A valine sits on a loop of the target, a RES domain-containing protein from Pseudomonadota, placing a hydrophobic side chain close to two glutamates. The binder is a 69-residue helical minibinder. Every structure and binding outcome here is computed, not measured.

Target sequence: MWRIATDAREYEADDLSGKGAEQTGGRWNRPGRPLVYAASTASLACLETVVHLNAGELPLNRFLVRIEVPAAVWQSRRLFAPADLPVGWSAIPEGKVSLDIGDAWLRTASSALLVVPSVIVPEECNVLINPLHADAAQIRAVKERPWTYDLRLA

Starting binder: QRPLSSLMSEPLPARDVAIILRLEREHPDDPERFLVAMYKNRGFSERMRRFLRQFDFPRIARNAGISLN

Here is the predicted structure of the unmutated complex.
């Protein structure tokens, strides 16, 4: 599975601590809950990054990160198809429905992975990693390559 | 860090989603060709086309060695 991330002063693009989403929150986590957001395909990860850019912004200092998951950890994933989710999971901006699902999953620590539909392309998935789950230590991230715009600026 | 862009102030039209899915299948494991194909596609809604034109996709194509023709 795939993620677009930056090298920051305190951590590299392949960091799996979930500190970024802990600070800001997202669709599936309130601020204060560490969480890693990934996509099922590299193309979806890239599209989601572009959709979140401000007009005229360039995605500088970004990497395509490949996330490697052992088969046993993947087999234990919690999966929600669109039909399994209550109305309101895809609200824009995000609402209580998806936040409560994510919060319950993080609190119970029932799996290292949660698989949910993408709001942009609901036929495809985002994969969420609970960095505090015991099995998360088996998950590995690799900076596959710099992503796209101008590699020489890195 | 930020919520979804103004493009996503409402769900995408079904035709835009169908185009995205088709282009991804046509360019498996090739996100640069996928994004360039999105930029070139003339079937997208006006909302999607205006959004895509805000970014320098021609620069993506040049850096990846992808023809825009």
């Amino acid at each position: 599975m795939w993620r677009i991330a930056t090298d920051a002063r305190e951590y590299e693009a392949d960091d799996l601590s979930g500190k970024g989403a802990e600070q800001t929150g997202g669709r599936w986590n309130r601020p204060g809950r560490p969480l890693v957001y990934a996509a099922s395909t590299a193309s979806l990860a890239c599209l989601e990054t572009v959709v979140h850019l401000n007009a005229g912004e360039l995605p500088l200092n970004r990497f395509l990160v490949r996330i490697e998951v052992p088969a046993a950890v993947w087999q234990s994933r919690r999966l929600f198809a669109p039909a399994d989710l209550p109305v309101g999971w895809s609200a824009i901006p995000e609402g209580k429905v998806s936040l409560d699902i994510g919060d319950a999953w993080l609190r119970t620590a029932s799996s290292a992975l949660l698989v949910v539909p993408s709001v942009i392309v609901p036929e495809e998935c985002n994969v969420l990693i609970n960095p505090l789950h015991a099995d998360a230590a088996q998950i590995r991230a690799v900076k596959e390559r710099p992503w796209t715009y101008d590699l020489r600026l890195a | 860090q930020r919520p979804l862009s103004s493009l996503m102030s409402e769900p995408l039209p079904a035709r835009d989603v169908a185009i995205i899915l088709r282009l991804e299948r046509e360019h498996p494991d090739d996100p640069e060709r996928f994004l360039v194909a999105m930029y070139k596609n003339r079937g997208f809604s006006e909302r999607m086309r205006r959004f895509l034109r805000q970014f320098d996709f021609p620069r993506i194509a040049r850096n990846a060695g992808i023809s825009l023709n």

That valine is V121, and the binder's first helix lies against it. The second and third helices cover target L47 and V50, while the fourth reaches target D150. Each design mutates the parent sequence, meaning the best one so far.

## Design 1: L4I+D56E

Think of L4I+D56E as a predicted upgrade to binding. The pose shifts, and binder loop position 4 leaves target H52 and I92. Binder loop position 56, previously grazing target Y149, now meets D150 and R152, with a backbone hydrogen bond to D150. Binder R25 gains a salt bridge to target E124. Neither mutation can be credited alone; both carry forward.

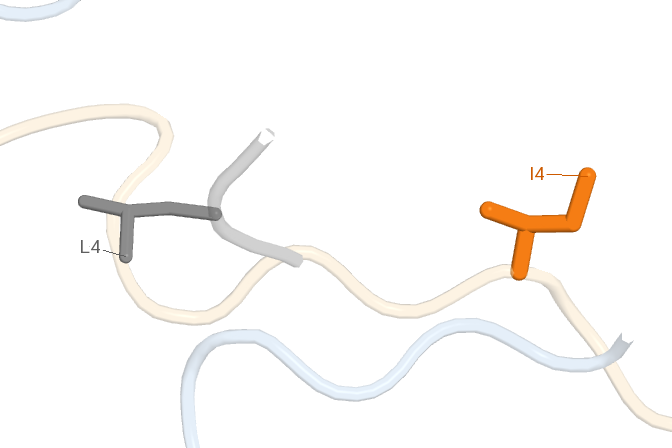
L4I, with the old binder laid onto the new pose: old side chains are gray, new ones orange and target residues blue, though none is near enough to appear here. The close-ups each come from a single predicted structure, whose polar contacts are dashed; the discussion ignores those that don't recur across predictions.

## Design 2: V17Y

Bottom line on V17Y: much poorer predicted binding. Binder V17, in the first helix, rests against target V121, whereas the tyrosine variant cannot be placed reliably. The ring probably needs more room than this spot offers.

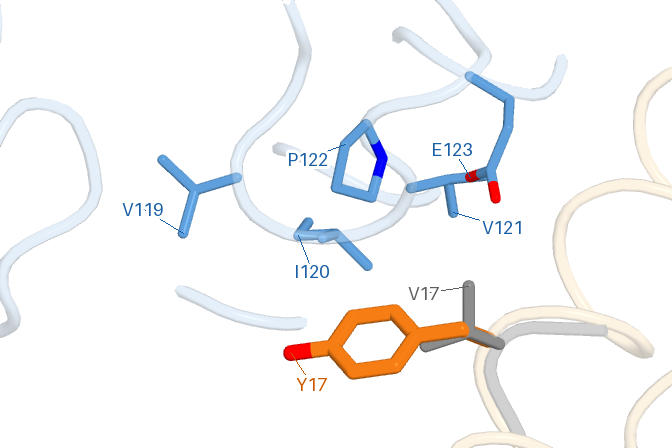
V17Y laid onto the parent's pose, beside target V119 through E123.

## Design 3: E32P

Computed against the parent sequence, E32P is strongly negative for binding. Binder E32, in the second helix, forms a salt bridge with target R145 and touches W147. With proline, no dependable pose emerges. Losing the charge, distorting the helix, or both could be responsible.

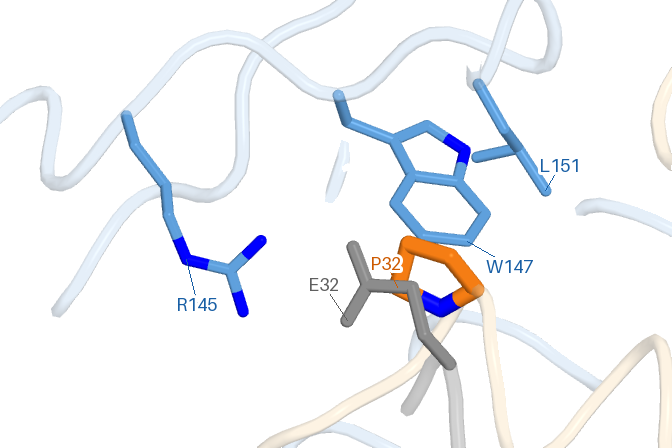
E32P with target R145, W147 and L151.

## Design 4: E24L

E24L is predicted to make the binder more potent. In the first helix, binder E24 hydrogen-bonds to target T41 but sits near the similarly negative E124. Leucine instead nestles against target S43, L44 and V121, plausibly replacing repulsion with hydrophobic contact. The mutation joins the parent sequence.

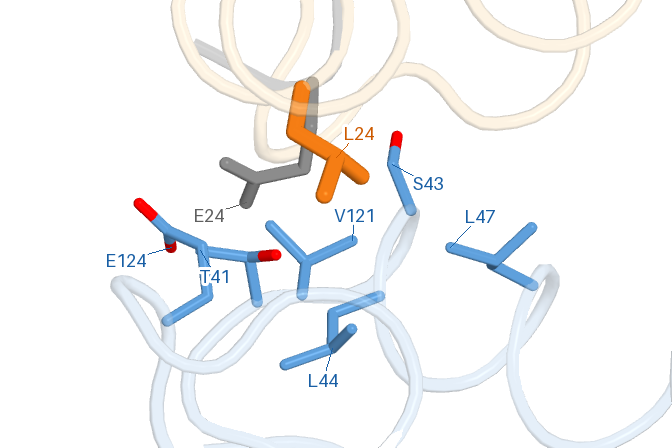
E24L among target T41, S43, L44, V121 and E124.

## Design 5: Q1L+P28L

Think of Q1L+P28L as a modelled downgrade to binding. The binder's first residue loses a faint contact with target A55. In the binder loop at 28, leucine keeps backbone hydrogen bonds to target A42 and S43 but loses the one to T41. The second helix also leaves target W147. Either mutation could contribute.

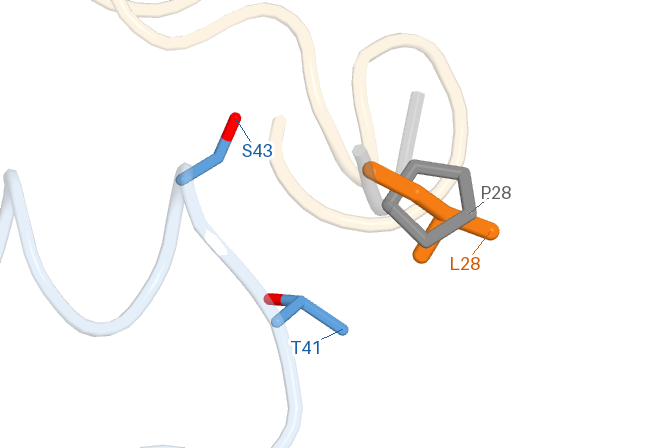
P28L beside target T41 and S43.

## Design 6: L24A

Bottom line on L24A: far poorer computed binding. Alanine holds none of leucine's contacts with target S43, L44 and V121. Since both side chains are uncharged, avoiding repulsion seems insufficient here: the space also needs filling.

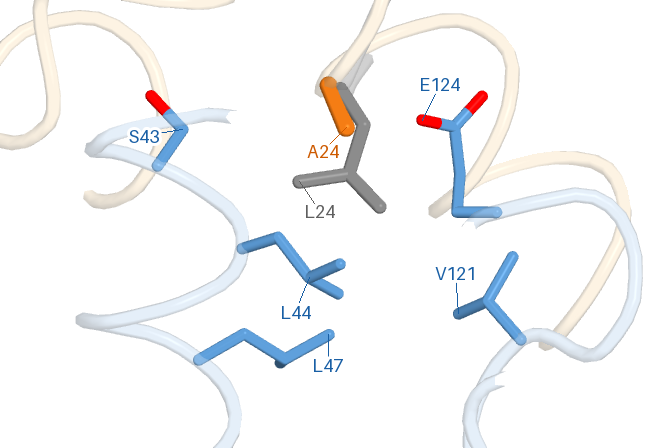
L24A facing target S43, L44 and V121.

## Design 7: F34N+E56G

Computed against the parent sequence, F34N+E56G is strongly negative for binding. Binder F34, in the second helix, covers target S43 and L47, while binder E56 pairs with target R152. The variant has no trustworthy pose. Lost aromatic packing or a looser glycine loop could explain this, but their effects cannot be separated.

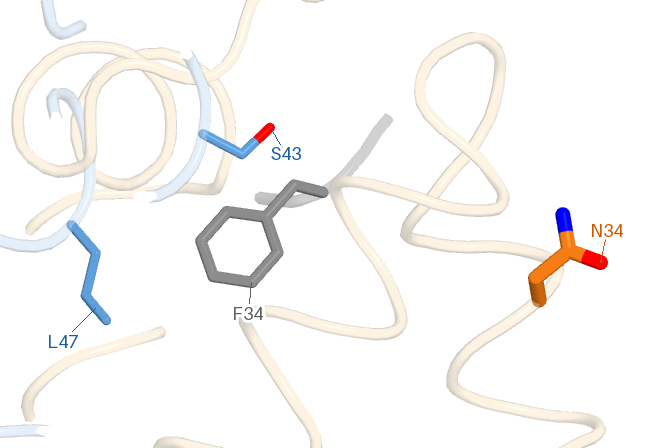
F34N laid onto the parent's pose, near target S43 and L47.

## Design 8: F55W+E56K

F55W+E56K is expected to leave the binder about equally potent. Both loop residues lose their steady contacts: binder 55 with target V50 and L151, and binder 56 with target D150 and R152. These losses do not explain the unchanged outcome, and neither mutation is kept.

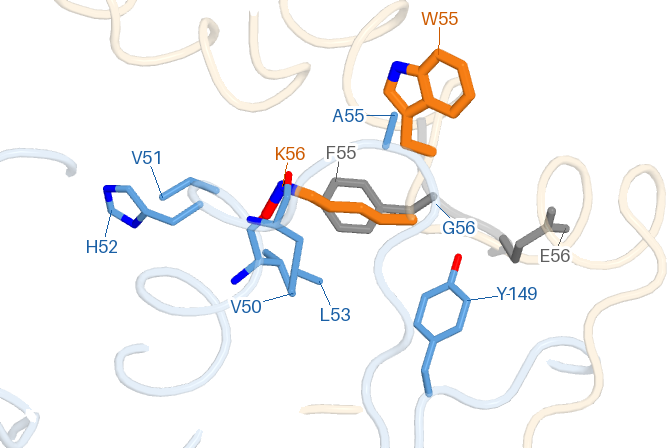
F55W+E56K, with the old binder laid onto the new pose, near target V50, L53 and Y149.

## Design 9: L21R+E56D

Think of L21R+E56D as neutral for predicted binding. In the binder's first helix, arginine retains contact with target V121, leaves E124 and forms a salt bridge with E123. Binder D56 trades the salt bridge to target R152 for a backbone hydrogen bond to D150, whose like charge is close. Gains and costs may cancel; the parent sequence stands.

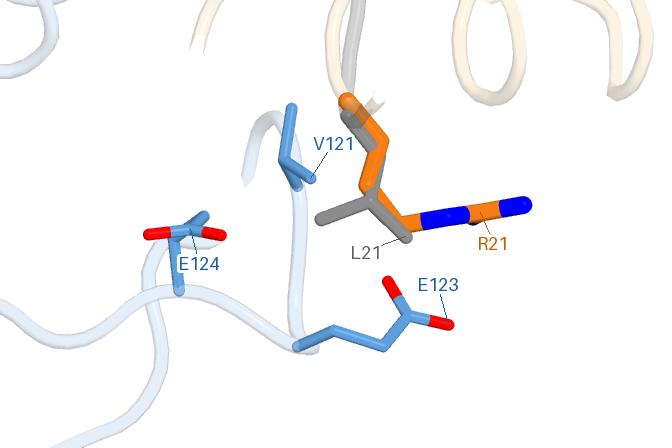
L21R with target V121, E123 and E124.

## Design 10: I4L

Bottom line on I4L: computed binding essentially unaffected. Both isomers lie against target L53 and A55, and leucine adds N54. This binder loop position appears tolerant of either shape, and I4 stays.

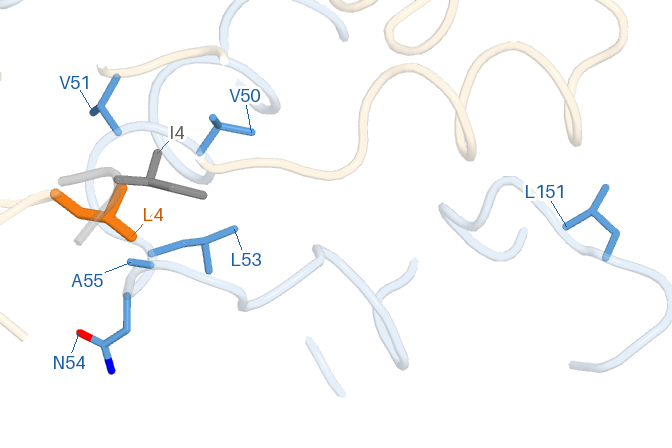
I4L alongside target L53, N54 and A55.

## Design 11: L12M

Computed against the parent sequence, L12M is flat for binding. Either side chain in this binder loop only brushes target I120, so a swap between hydrophobic residues probably has little to change. L12 remains.

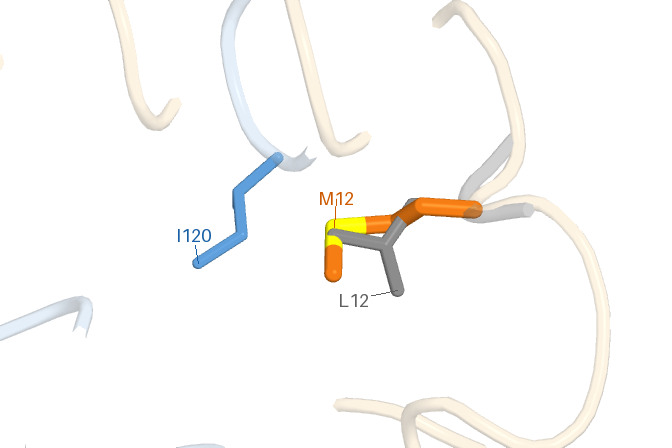
L12M near target I120.

## Design 12: R59K

R59K is predicted to leave potency about the same. Binder R59, in the fourth helix, leans on target D150, while lysine merely skims L153. The positive charge survives, and the direct contact seems dispensable. The parent sequence keeps arginine.

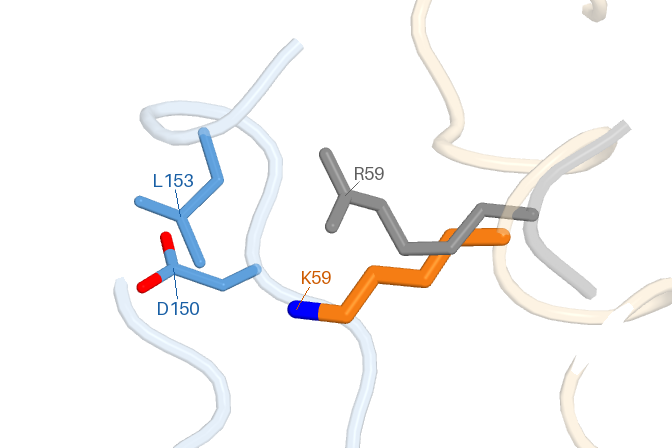
R59K with target D150 and L153.

## Design 13: E56D

Think of E56D as a predicted upgrade to binding. The shorter acid gives up the salt bridge to target R152 but makes a backbone hydrogen bond with D150, and the backbone of binder F55 now bonds to target R152. Closer backbone pairing may outweigh the lost charge pair. D56 carries forward, and its benefit suggests that L21R was a cost in design 9.

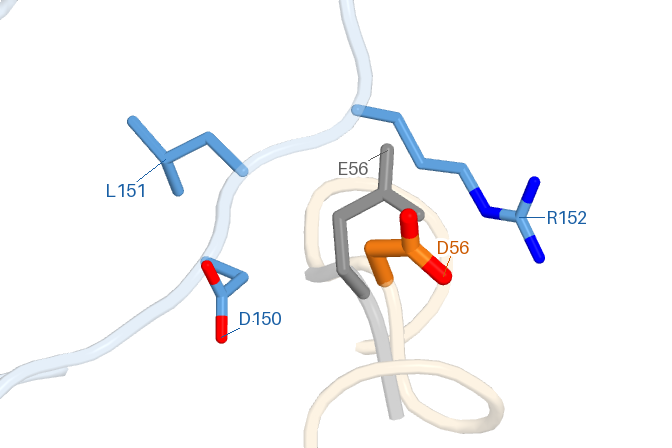
E56D beside target D150, L151 and R152.

## Design 14: R25V

Bottom line on R25V: poorer modelled binding. Binder R25, in the first helix, forms a salt bridge with target E124, which the short, neutral valine hardly reaches. The binder's N-terminus also loses backbone bonds to target L53 and A55. The missing charge pair is a likely cause.

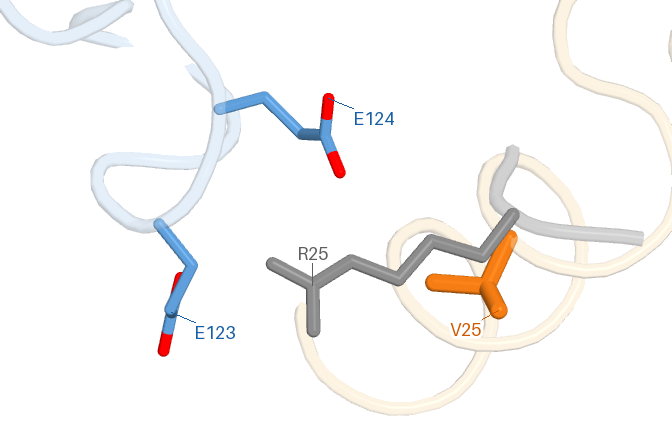
R25V opposite target E123 and E124.

## Design 15: P28L

Computed against the parent sequence, P28L alone is strongly negative for binding. Again the backbone bond to target T41 disappears while those to A42 and S43 persist, and binder P31 leaves target S43. Proline's ring probably holds this loop in a shape suited to its partners.

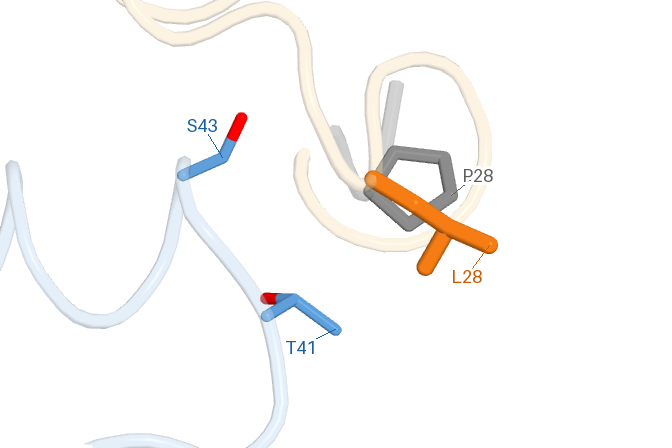
P28L with target T41 and S43.

## Design 16: V17W

V17W is predicted to make the binder far less potent. Tryptophan meets target I120 instead of V121, and binder I20 loses V121 too. New contacts with target W147 and R152 do not compensate. As with tyrosine, the ring is probably too bulky.

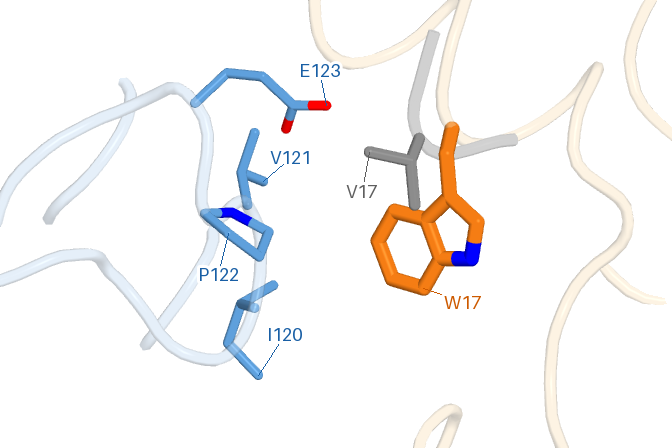
V17W beside target I120 through E123.

## The resulting binder

Design 13 is the best overall, with a confidently modelled interface and far better predicted binding than the start. It differs by just L4I+E24L, since position 56 returns to aspartate. Undoing either mutation of design 1 later does no predicted harm, so their effects may depend on sequence context or pose.

Final binder: QRPISSLMSEPLPARDVAIILRLLREHPDDPERFLVAMYKNRGFSERMRRFLRQFDFPRIARNAGISLN

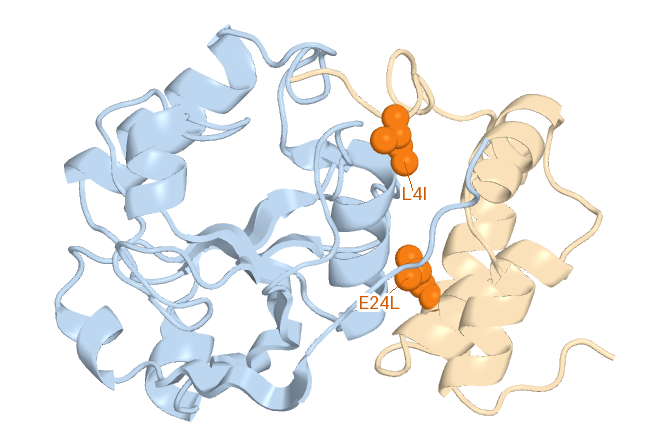
The whole final complex, target pale blue and binder pale orange, with the side chains changed by L4I+E24L as orange spheres.

The predictions favor a closely fitted hydrophobic face against target V121: a compact valine at binder 17 and leucines at 21 and 24. Around it, they favor complementary charges, with binder R25 facing target E124 and binder E32 facing target R145. Binder P28 and D56 appear to support backbone hydrogen bonds to target T41 through S43 and to D150, respectively. Binder F34 is probably worth keeping over target L47, though it is never mutated alone.

Binder positions 4, 12 and 59 tolerate conservative swaps. The predictions argue against large aromatics at 17, an acid or a tiny side chain at 24, losing the charge at 25, leucine at 28 and proline at 32.